# Changing the interface of a minibinder against a diatom RING-type protein

The target is a RING-type domain-containing protein from Thalassiosira oceanica, possibly just one domain of it.

Target sequence: MGQPCRGRVVLGAAADIEKLRGNDQPGMKICGACVRALPDGSYNEEQRARRQSIRRCEECVVAGNQLVLMKEGRSRSEGDDCPICQLPLPLDVNQSMFKVCCMKRVCNGCILAARKRGMDDCPFCRTPTPTTDSQILAMIQKRVLAGDPVAIYFLGTKNEYGEYGLERDVTRAVELYERAAELGVSGANYNLGALHAQGEDVAKDMAKAIRHYEAAAMGGYVSARYVLGYVAYNAGNNDLAL

Starting design: MEDIENLTIEEAFKAIFETLIKLARKVQHQIDSDDDNSEARKKLKSILKLIYKLMEIILKLLYKIREQEEQ

Predicted complex (target, then binder):
């Protein structure tokens, strides 16, 4: 890849990305959503006739997204890569940005490059940036209906804090967190742990809180480790000291 | 009643730790809600790292207090 992004290829930010997209070739057409050059058989007849920017391959059409990353073979570090530049995401999740429109985490380098190009839509899925709370909530709810665990977790946080036009409703948030936790979302487990440990909005239940904190720690949620050390301190267990 | 002068040193550190848990959750939530890689977001990330350091320090101090009381 080129020199500009320090070894990264950034969507829409550099001439190298535009060269990689290129024009259609005989027997190969570029999908406007995933930007891959694919055989004509990857498109139905209507899509093959469309211009590149609005053409969608069959896989993207089936997924129901405007910009859907093409399915790749799995690897241990595949979930750790930015879906745009394919470079490893930083270990610190706060050095990347979560995009509610597609439930993907994008590295800050790709976000910055897109903004420098004046893009006002998602650099991965190209969904227009929402301008109202109602639009944001509708995006989240659409993904919740599809069973997306991260979206379920995110909607839970919006109910807990009363955002995007929602009234604060911790009972609803707990229900959503429980669903997301069952689906493996570590942040949901952490939040359930905190709510049951504090006992301010739900009945205090330290046994339940500990189980949720342990699940969060096993999923790599950094804060859970400190809280479990504190729980061990309160229980008199010096073996868990940091 | 939230009279800190009536707390033992241990009780005060535990109250601070529990407050830091709540603050970290609020800061993380704001970081997650910020759709812009702004200076404010960068400051929030720095604040979160500081909160985690404080939690670690307080936890170590709590264990030192227990160690001194046992011997």
């Amino acid at each position: 890849m080129g020199q500009p992004c320090r070894g990264r290829v950034v969507l829409g930010a550099a001439a190298d990305i535009e060269k990689l997209r290129g024009n259609d070739q005989p027997g190969m057409k570029i999908c406007g959503a995933c930007v891959r050059a694919l055989p004509d058989g990857s498109y139905n007849e209507e899509q093959r006739a469309r211009r590149q920017s609005i053409r969608r391959c069959e896989e993207c059409v089936v997924a129901g997204n405007q910009l859907v990353l093409m399915k790749e073979g799995r690897s241990r570090s595949e979930g750790d890569d930015c879906p745009i530049c394919q470079l490893p995401l930083p270990l610190d999740v706060n050095q990347s940005m979560f995009k509610v429109c597609c439930m993907k985490r994008v590295c800050n380098g790709c976000i910055l490059a897109a903004r420098k190009r004046g893009m006002d839509d998602c650099p991965f899925c190209r969904t227009p940036t929402p301008t109202t709370d109602s639009q944001i909530l509708a995006m989240i709810q659409k993904r919740v209906l599809a069973g997306d665990p991260v979206a379920i977790y995110f909607l839970g946080t919006k109910n807990e804090y009363g955002e995007y036009g929602l009234e604060r409703d911790v009972t609803r948030a707990v229900e959503l967190y429980e669903r997301a936790a069952e689906l493996g979302v570590s942040g949901a487990n952490y939040n359930l742990g905190a709510l049951h440990a504090q006992g301010e909005d739900v009945a205090k239940d330290m046994a339940k809180a500990i189980r949720h904190y342990e699940a969060a720690a096993m999923g790599g949620y950094v804060s859970a480790r400190y809280v479990l050390g504190y729980v061990a301190y309160n229980a008199g267990n010096n073996d868990l000291a940091l | 009643m939230e009279d800190i002068e009536n707390l033992t040193i241990e009780e005060a550190f535990k109250a601070i730790f529990e407050t830091l848990i709540k603050l970290a959750r609020k800061v993380q939530h704001q970081i997650d809600s910020d759709d812009d890689n702004s200076e404010a977001r960068k400051k929030l990330k720095s604040i979160l790292k500081l909160i985690y350091k404080l939690m670690e320090i307080i936890l170590k101090l709590l264990y030192k207090i227990r160690e001194q009381e046992e011997q």

Every structure and binding change here comes from a computer model's assessment of each variant, not from measurement.

The binder has 71 residues, so any higher residue number belongs to the target. On its first helix, F17 rests on target Y226 and Y230, R25 forms a salt bridge with E160, and H29 hydrogen-bonds to E163. A loop leads to the second helix, where Y52 meets target S223 and L62, Y63 and R66 gather around Y233. Each mutant is built on, and compared with, the working design: the best so far, initially the starting design.

1. The first mutant combines I21M, D34P and R41L. I21 lies against target V227, D34 in the loop has no stable partner, and R41 on the second helix bonds to the S96 backbone. The mutant ranks higher and becomes the working design. M21 stays on V227, L41 grazes M97, and P34 settles against V100, I136 and Y164. This largely nonpolar loop contact may help, though no mutation is tested alone.

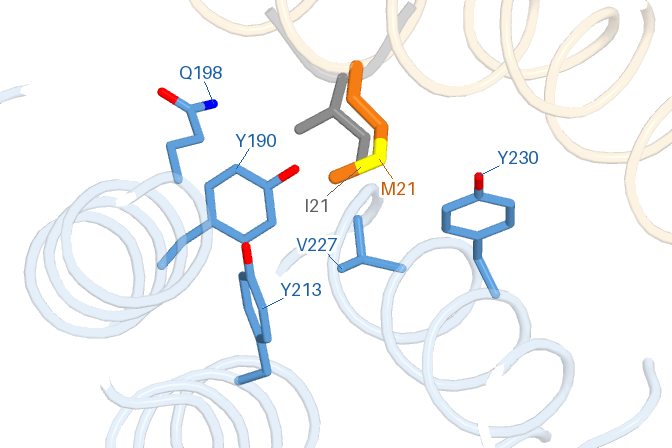
I21M near target V227 and Y230, with the old side chain gray, the new one orange and target residues blue. Dashes in these pictures mark polar contacts in a single prediction; the text goes by what most predictions agree on, which may be fewer bonds.

2. F17W and E18A alter first-helix neighbors: F17 contacts target Y226 and Y230, and E18 hydrogen-bonds to Y230. Predicted binding is weaker. W17 exchanges Y226 for V227, while A18 only brushes Q198. Either the bulkier ring or the missing hydrogen bond could be responsible.

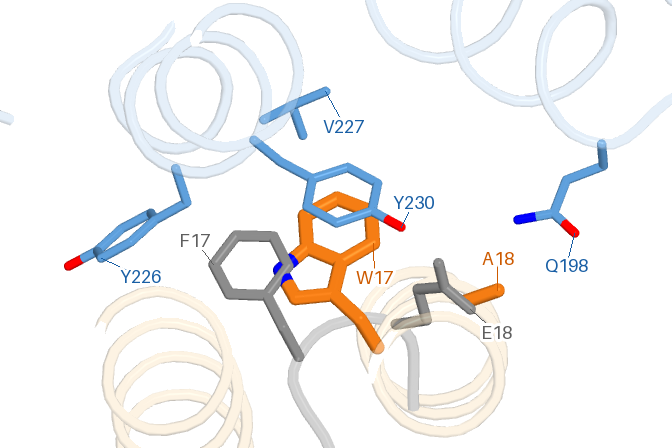
F17W and E18A beside target Q198, Y226, V227 and Y230.

3. F17Y and E18D revisit that pair, joined by L59F on the second helix, where leucine touches target Y226, G229, Y230 and L242. The mutant ranks far lower. Y17 bonds to the Y226 backbone, D18 keeps the Y230 bond, and F59 trades Y226 and L242 for Y233 and A241. Larger rings may crowd the helices around Y230.

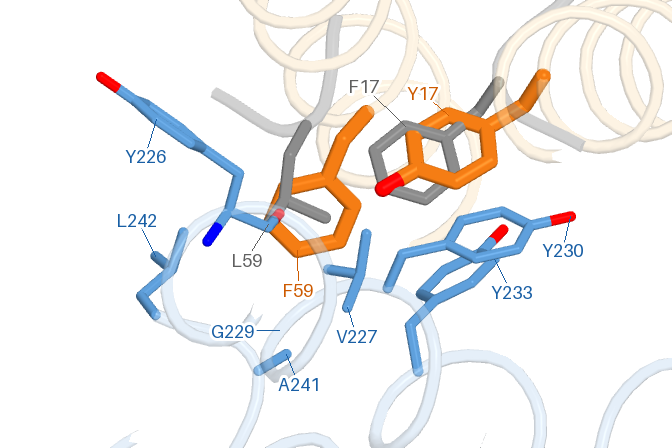
L59F and F17Y around target Y226, G229, Y230 and Y233.

4. Next come R25Y, D32E and D36E. R25 pairs with target E160 and contacts Y190, N191 and A194; D32 bonds to Y153; and D36 in the loop pairs with R115. Predicted binding is about the same, so the working design stays. Y25 hydrogen-bonds to E160 and covers the same surface, perhaps standing in for arginine. E32 adds a bond to Y221, while E36 loses its salt bridge.

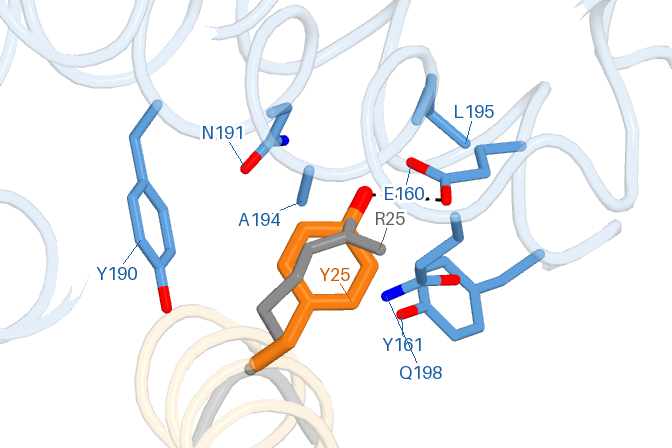
R25Y among target E160, Y190, N191 and A194.

5. R25K changes the partner of target E160, and R66P replaces an arginine that bonds to N238 and the Y233 backbone. This ranks lower. K25 keeps only the salt bridge, and P66 makes no lasting contact. Charge alone may be insufficient at 25, and proline may also disturb the second helix.

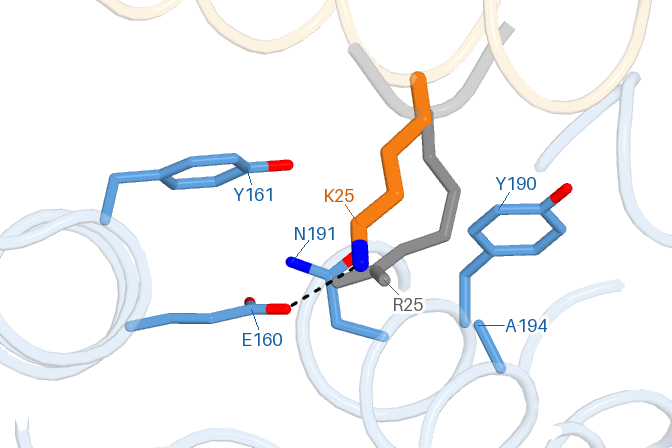
R25K facing target E160, Y190 and N191.

6. L48S and E56W fall on the second helix, where L48 grazes target N94 and E56 leans on Y226. Predicted binding weakens. The new residues keep those partners, so their contacts offer little explanation, although binder Y52 loses V222 and L59 loses Y226.

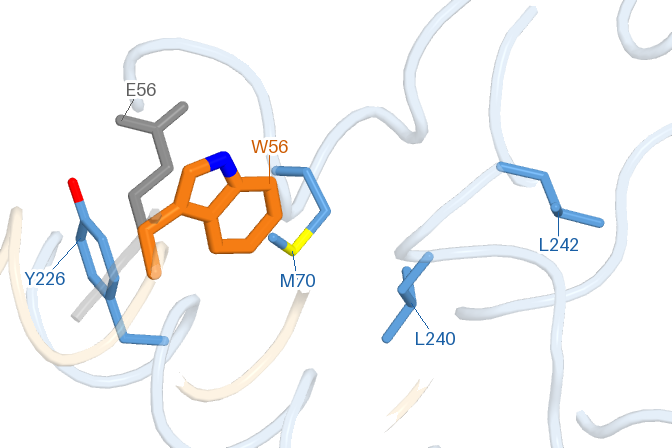
E56W beside target Y226, L240 and L242.

7. K45Q and R66M replace a lysine bonded to the target's N94 backbone and the arginine at Y233 and N238. The pair ranks lower. Q45 keeps its bond and adds one to N108, whereas M66 touches its partners without bonding. Losing arginine's polar tip is a plausible cause.

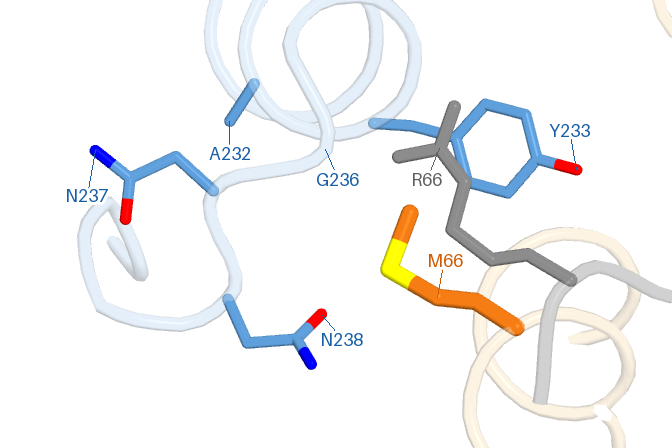
R66M near target Y233, N237 and N238.

8. K14L, H29S and R66I come together. K14 bonds to target N234, H29 sits against T157, Y161 and E163, and R66 holds the Y233 backbone. The result is weaker predicted binding. S29 still bonds to E163 but leaves T157, while L14 and I66 make only nonpolar contacts. Their lost hydrogen bonds or the missing histidine ring could matter.

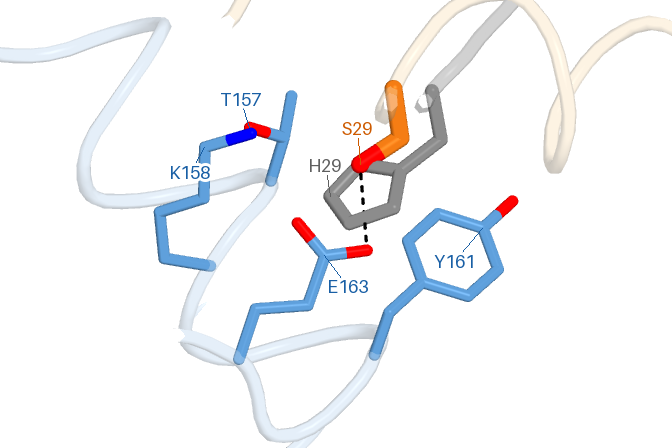
H29S among target T157, K158, Y161 and E163.

9. This mutant carries R25Q, N37W and Y63I. R25 pairs with target E160, N37 in the loop has no regular partner, and Y63 bonds to the backbone at G229, Y233 and N237. It ranks far lower. W37 finds M97, I111 and R115, but Q25 retains only Y190, and I63 touches Y233 without a ring or those bonds. The losses probably outweigh the loop's gains.

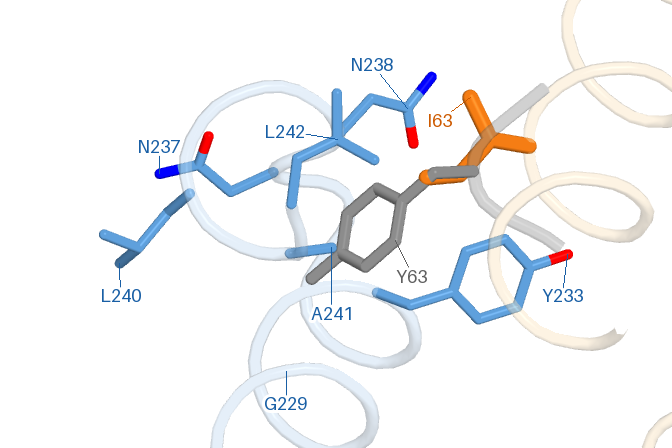
Y63I near target G229, Y233, N238 and L242.

10. P34M, K49V and L62V change the proline against target V100, I136 and Y164, a lysine skimming D92 and Q95, and a leucine on Y230 and Y233. Predicted binding is much weaker. M34 leaves the proline's patch, V49 has no stable contact, and V62 no longer reaches Y230. Poorer packing at 34, 62 or both seems likely.

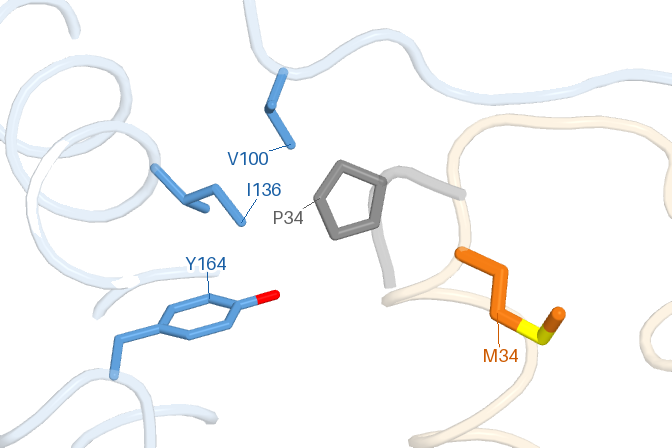
P34M by target V100, I136 and Y164.

11. Q28W replaces a first-helix glutamine that lightly meets target N94 and Y221, while R66N shortens the side chain bonded to Y233 and N238. The mutant ranks lower. W28 engages V93 and Y221, but N66 merely rests on Y233, and binder Y63 loses N237 and N238. The deficit may again lie around position 66.

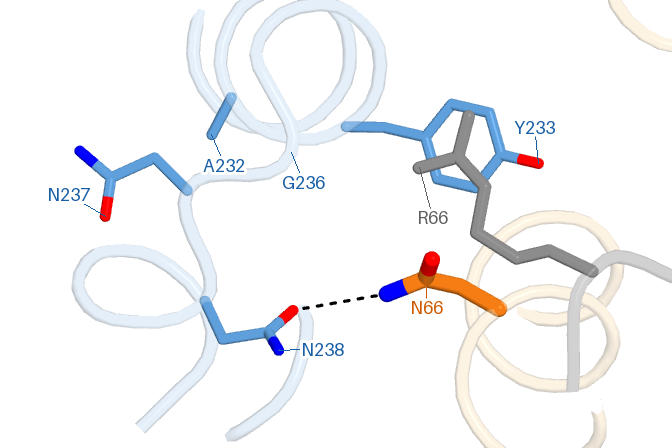
R66N beside target Y233, N237 and N238.

12. K14F and L62H introduce rings where both old side chains touch target Y230, with K14 also bonding to N234. Predicted binding falls sharply. F14 loses that bond, H62 bonds to Y230 instead of packing against it, and binder E10 lets go of Y233. This tyrosine-rich surface may suit the flexible original chains better than rings.

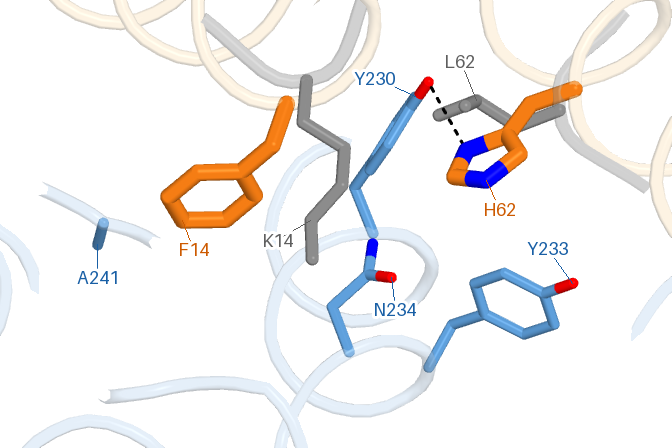
K14F and L62H around target Y230, Y233 and N234, with the old binder overlaid on the new pose.

13. F17I and Y52L remove rings: F17 lies on target Y226 and Y230, and Y52 on V222, S223 and Y226. The ranking hardly moves, and neither mutation is kept. I17 holds Y230, and L52 holds S223 and Y226, suggesting that neither position strictly needs an aromatic residue.

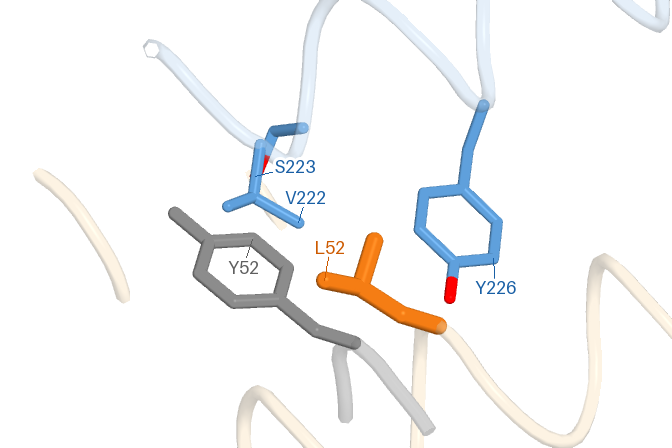
Y52L against target V222, S223 and Y226.

14. K42A trims a second-helix lysine with no stable partner, and Y52N replaces the tyrosine on target V222, S223 and Y226. Predicted binding is stronger, and this becomes the working design. A42 stays off the target, while N52 keeps the tyrosine's partners and hydrogen-bonds to S223. Binder F17 gains V227, and Q28 gains Y190 and Y221. A compact polar residue may let the helices seat better, though K42A could contribute.

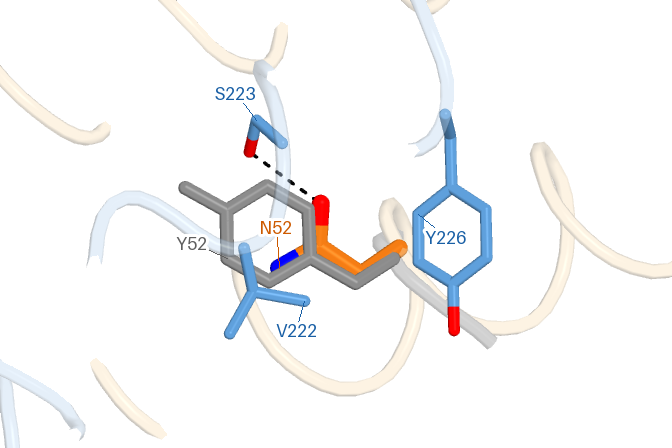
Y52N against target V222, S223 and Y226.

15. S33D, E39K and Y63F follow. S33 in the loop brushes target Y164, E39 has no regular contact, and Y63 bonds to the G229 and Y233 backbone. Predicted binding is essentially unchanged, so the working design stands. D33 pairs with K158 and bonds to Y164 but nears the like-charged E163, effects that may cancel. K39 remains free, and F63 keeps a ring on Y233.

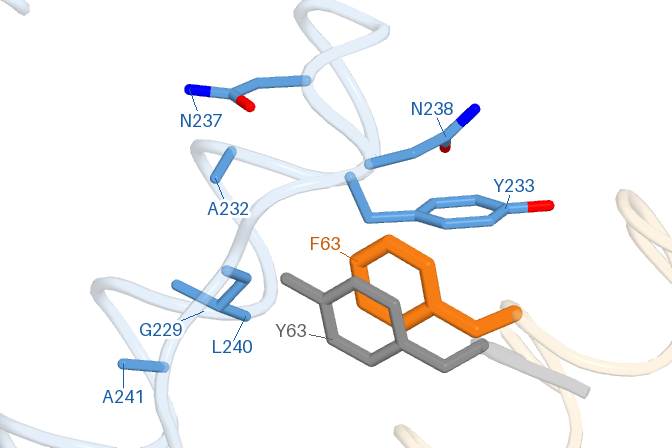
Y63F near target Y233, N238 and L240.

16. Q28I, L48S and L59Y alter a glutamine on target Y190 and Y221, a leucine grazing S223, and a leucine on G229 and Y230. The mutant ranks lower. I28 keeps only Y190, S48 is disengaged, and Y59 leaves Y230 and bonds to the L240 and L242 backbone. Binder N52 also loses S223, hinting that the second helix shifts.

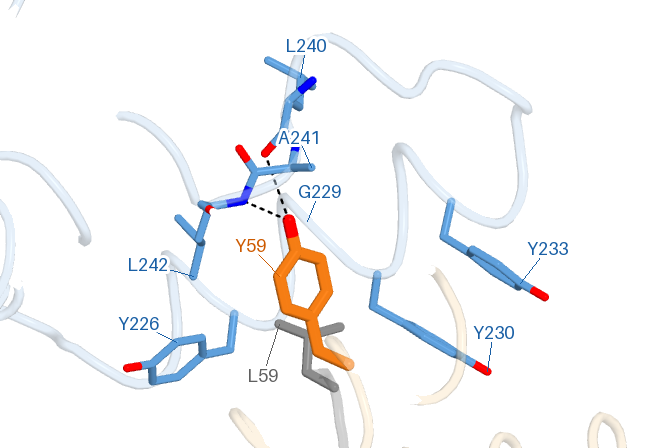
L59Y among target G229, Y230, L240 and L242.

17. M21F and H29A change the methionine on target V227 and Y230 and the histidine at T157, Y161 and E163. Predicted binding is weaker. F21 spreads across Y190, A194, Y213, S223 and V227, but A29 has no lasting contact. Losing histidine is the simpler explanation, though the larger ring at 21 may also cost something.

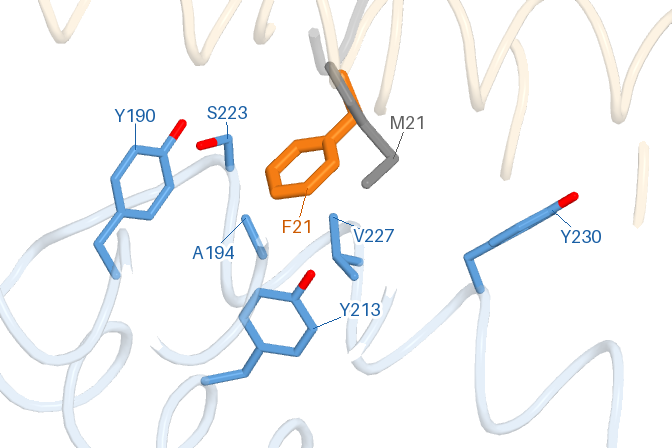
M21F among target Y190, A194, Y213 and V227.

18. D35K and I51V change residues without stable target partners, and Y63F removes the hydroxyl from the tyrosine bonded to target G229 and Y233. The mutant ranks about level and is not adopted. K35 skims M97, V51 stays clear, and F63 still lies on Y233, again suggesting that the hydroxyl is dispensable.

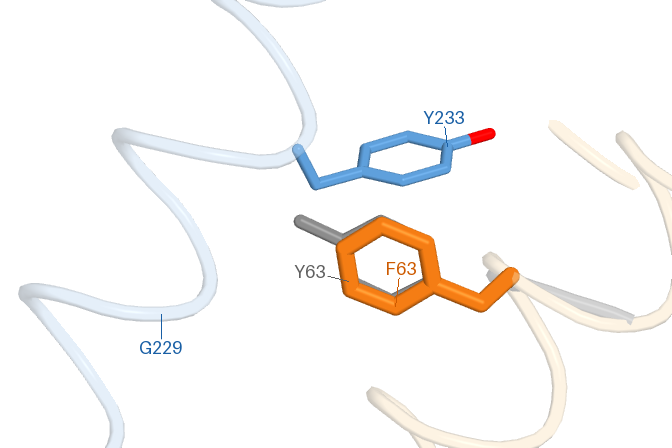
Y63F beside target G229 and Y233, with the old binder overlaid on the new pose.

The best design overall is mutant 14, carrying I21M, D34P, R41L, K42A and Y52N. It ranks higher than the start, and its interface is predicted with confidence.

Final design: MEDIENLTIEEAFKAIFETLMKLARKVQHQIDSPDDNSEALAKLKSILKLINKLMEIILKLLYKIREQEEQ

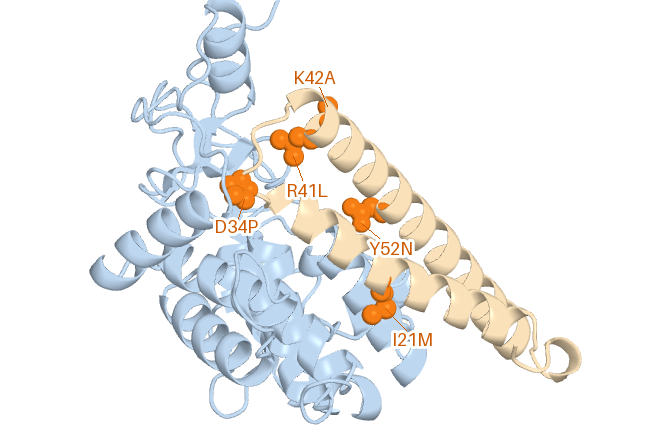
The final complex, with the target pale blue, the binder pale orange and side chains that differ from the start as orange spheres.

The predictions favor a binder that fits around target Y226, Y230 and Y233, though each positional preference is inferred from combined mutations. On the binder, this means leucines at 59 and 62, a hydrophobic residue such as phenylalanine or isoleucine at 17, and tyrosine or phenylalanine at 63. K14, E18 and R66 supply hydrogen bonds around that patch, and every mutant replacing R66 ranks lower.

Farther along, the predictions favor arginine or tyrosine at 25, long enough to cover target Y190 and bond to E160, and histidine at 29 beside E163. The gains come with methionine at 21, proline at 34 against target V100, and a small polar asparagine at 52 facing S223. They argue against adding rings at 14, 59 or 62 and against shortening 25, 29 or 66, since extra contacts elsewhere repeatedly fail to make up for such changes.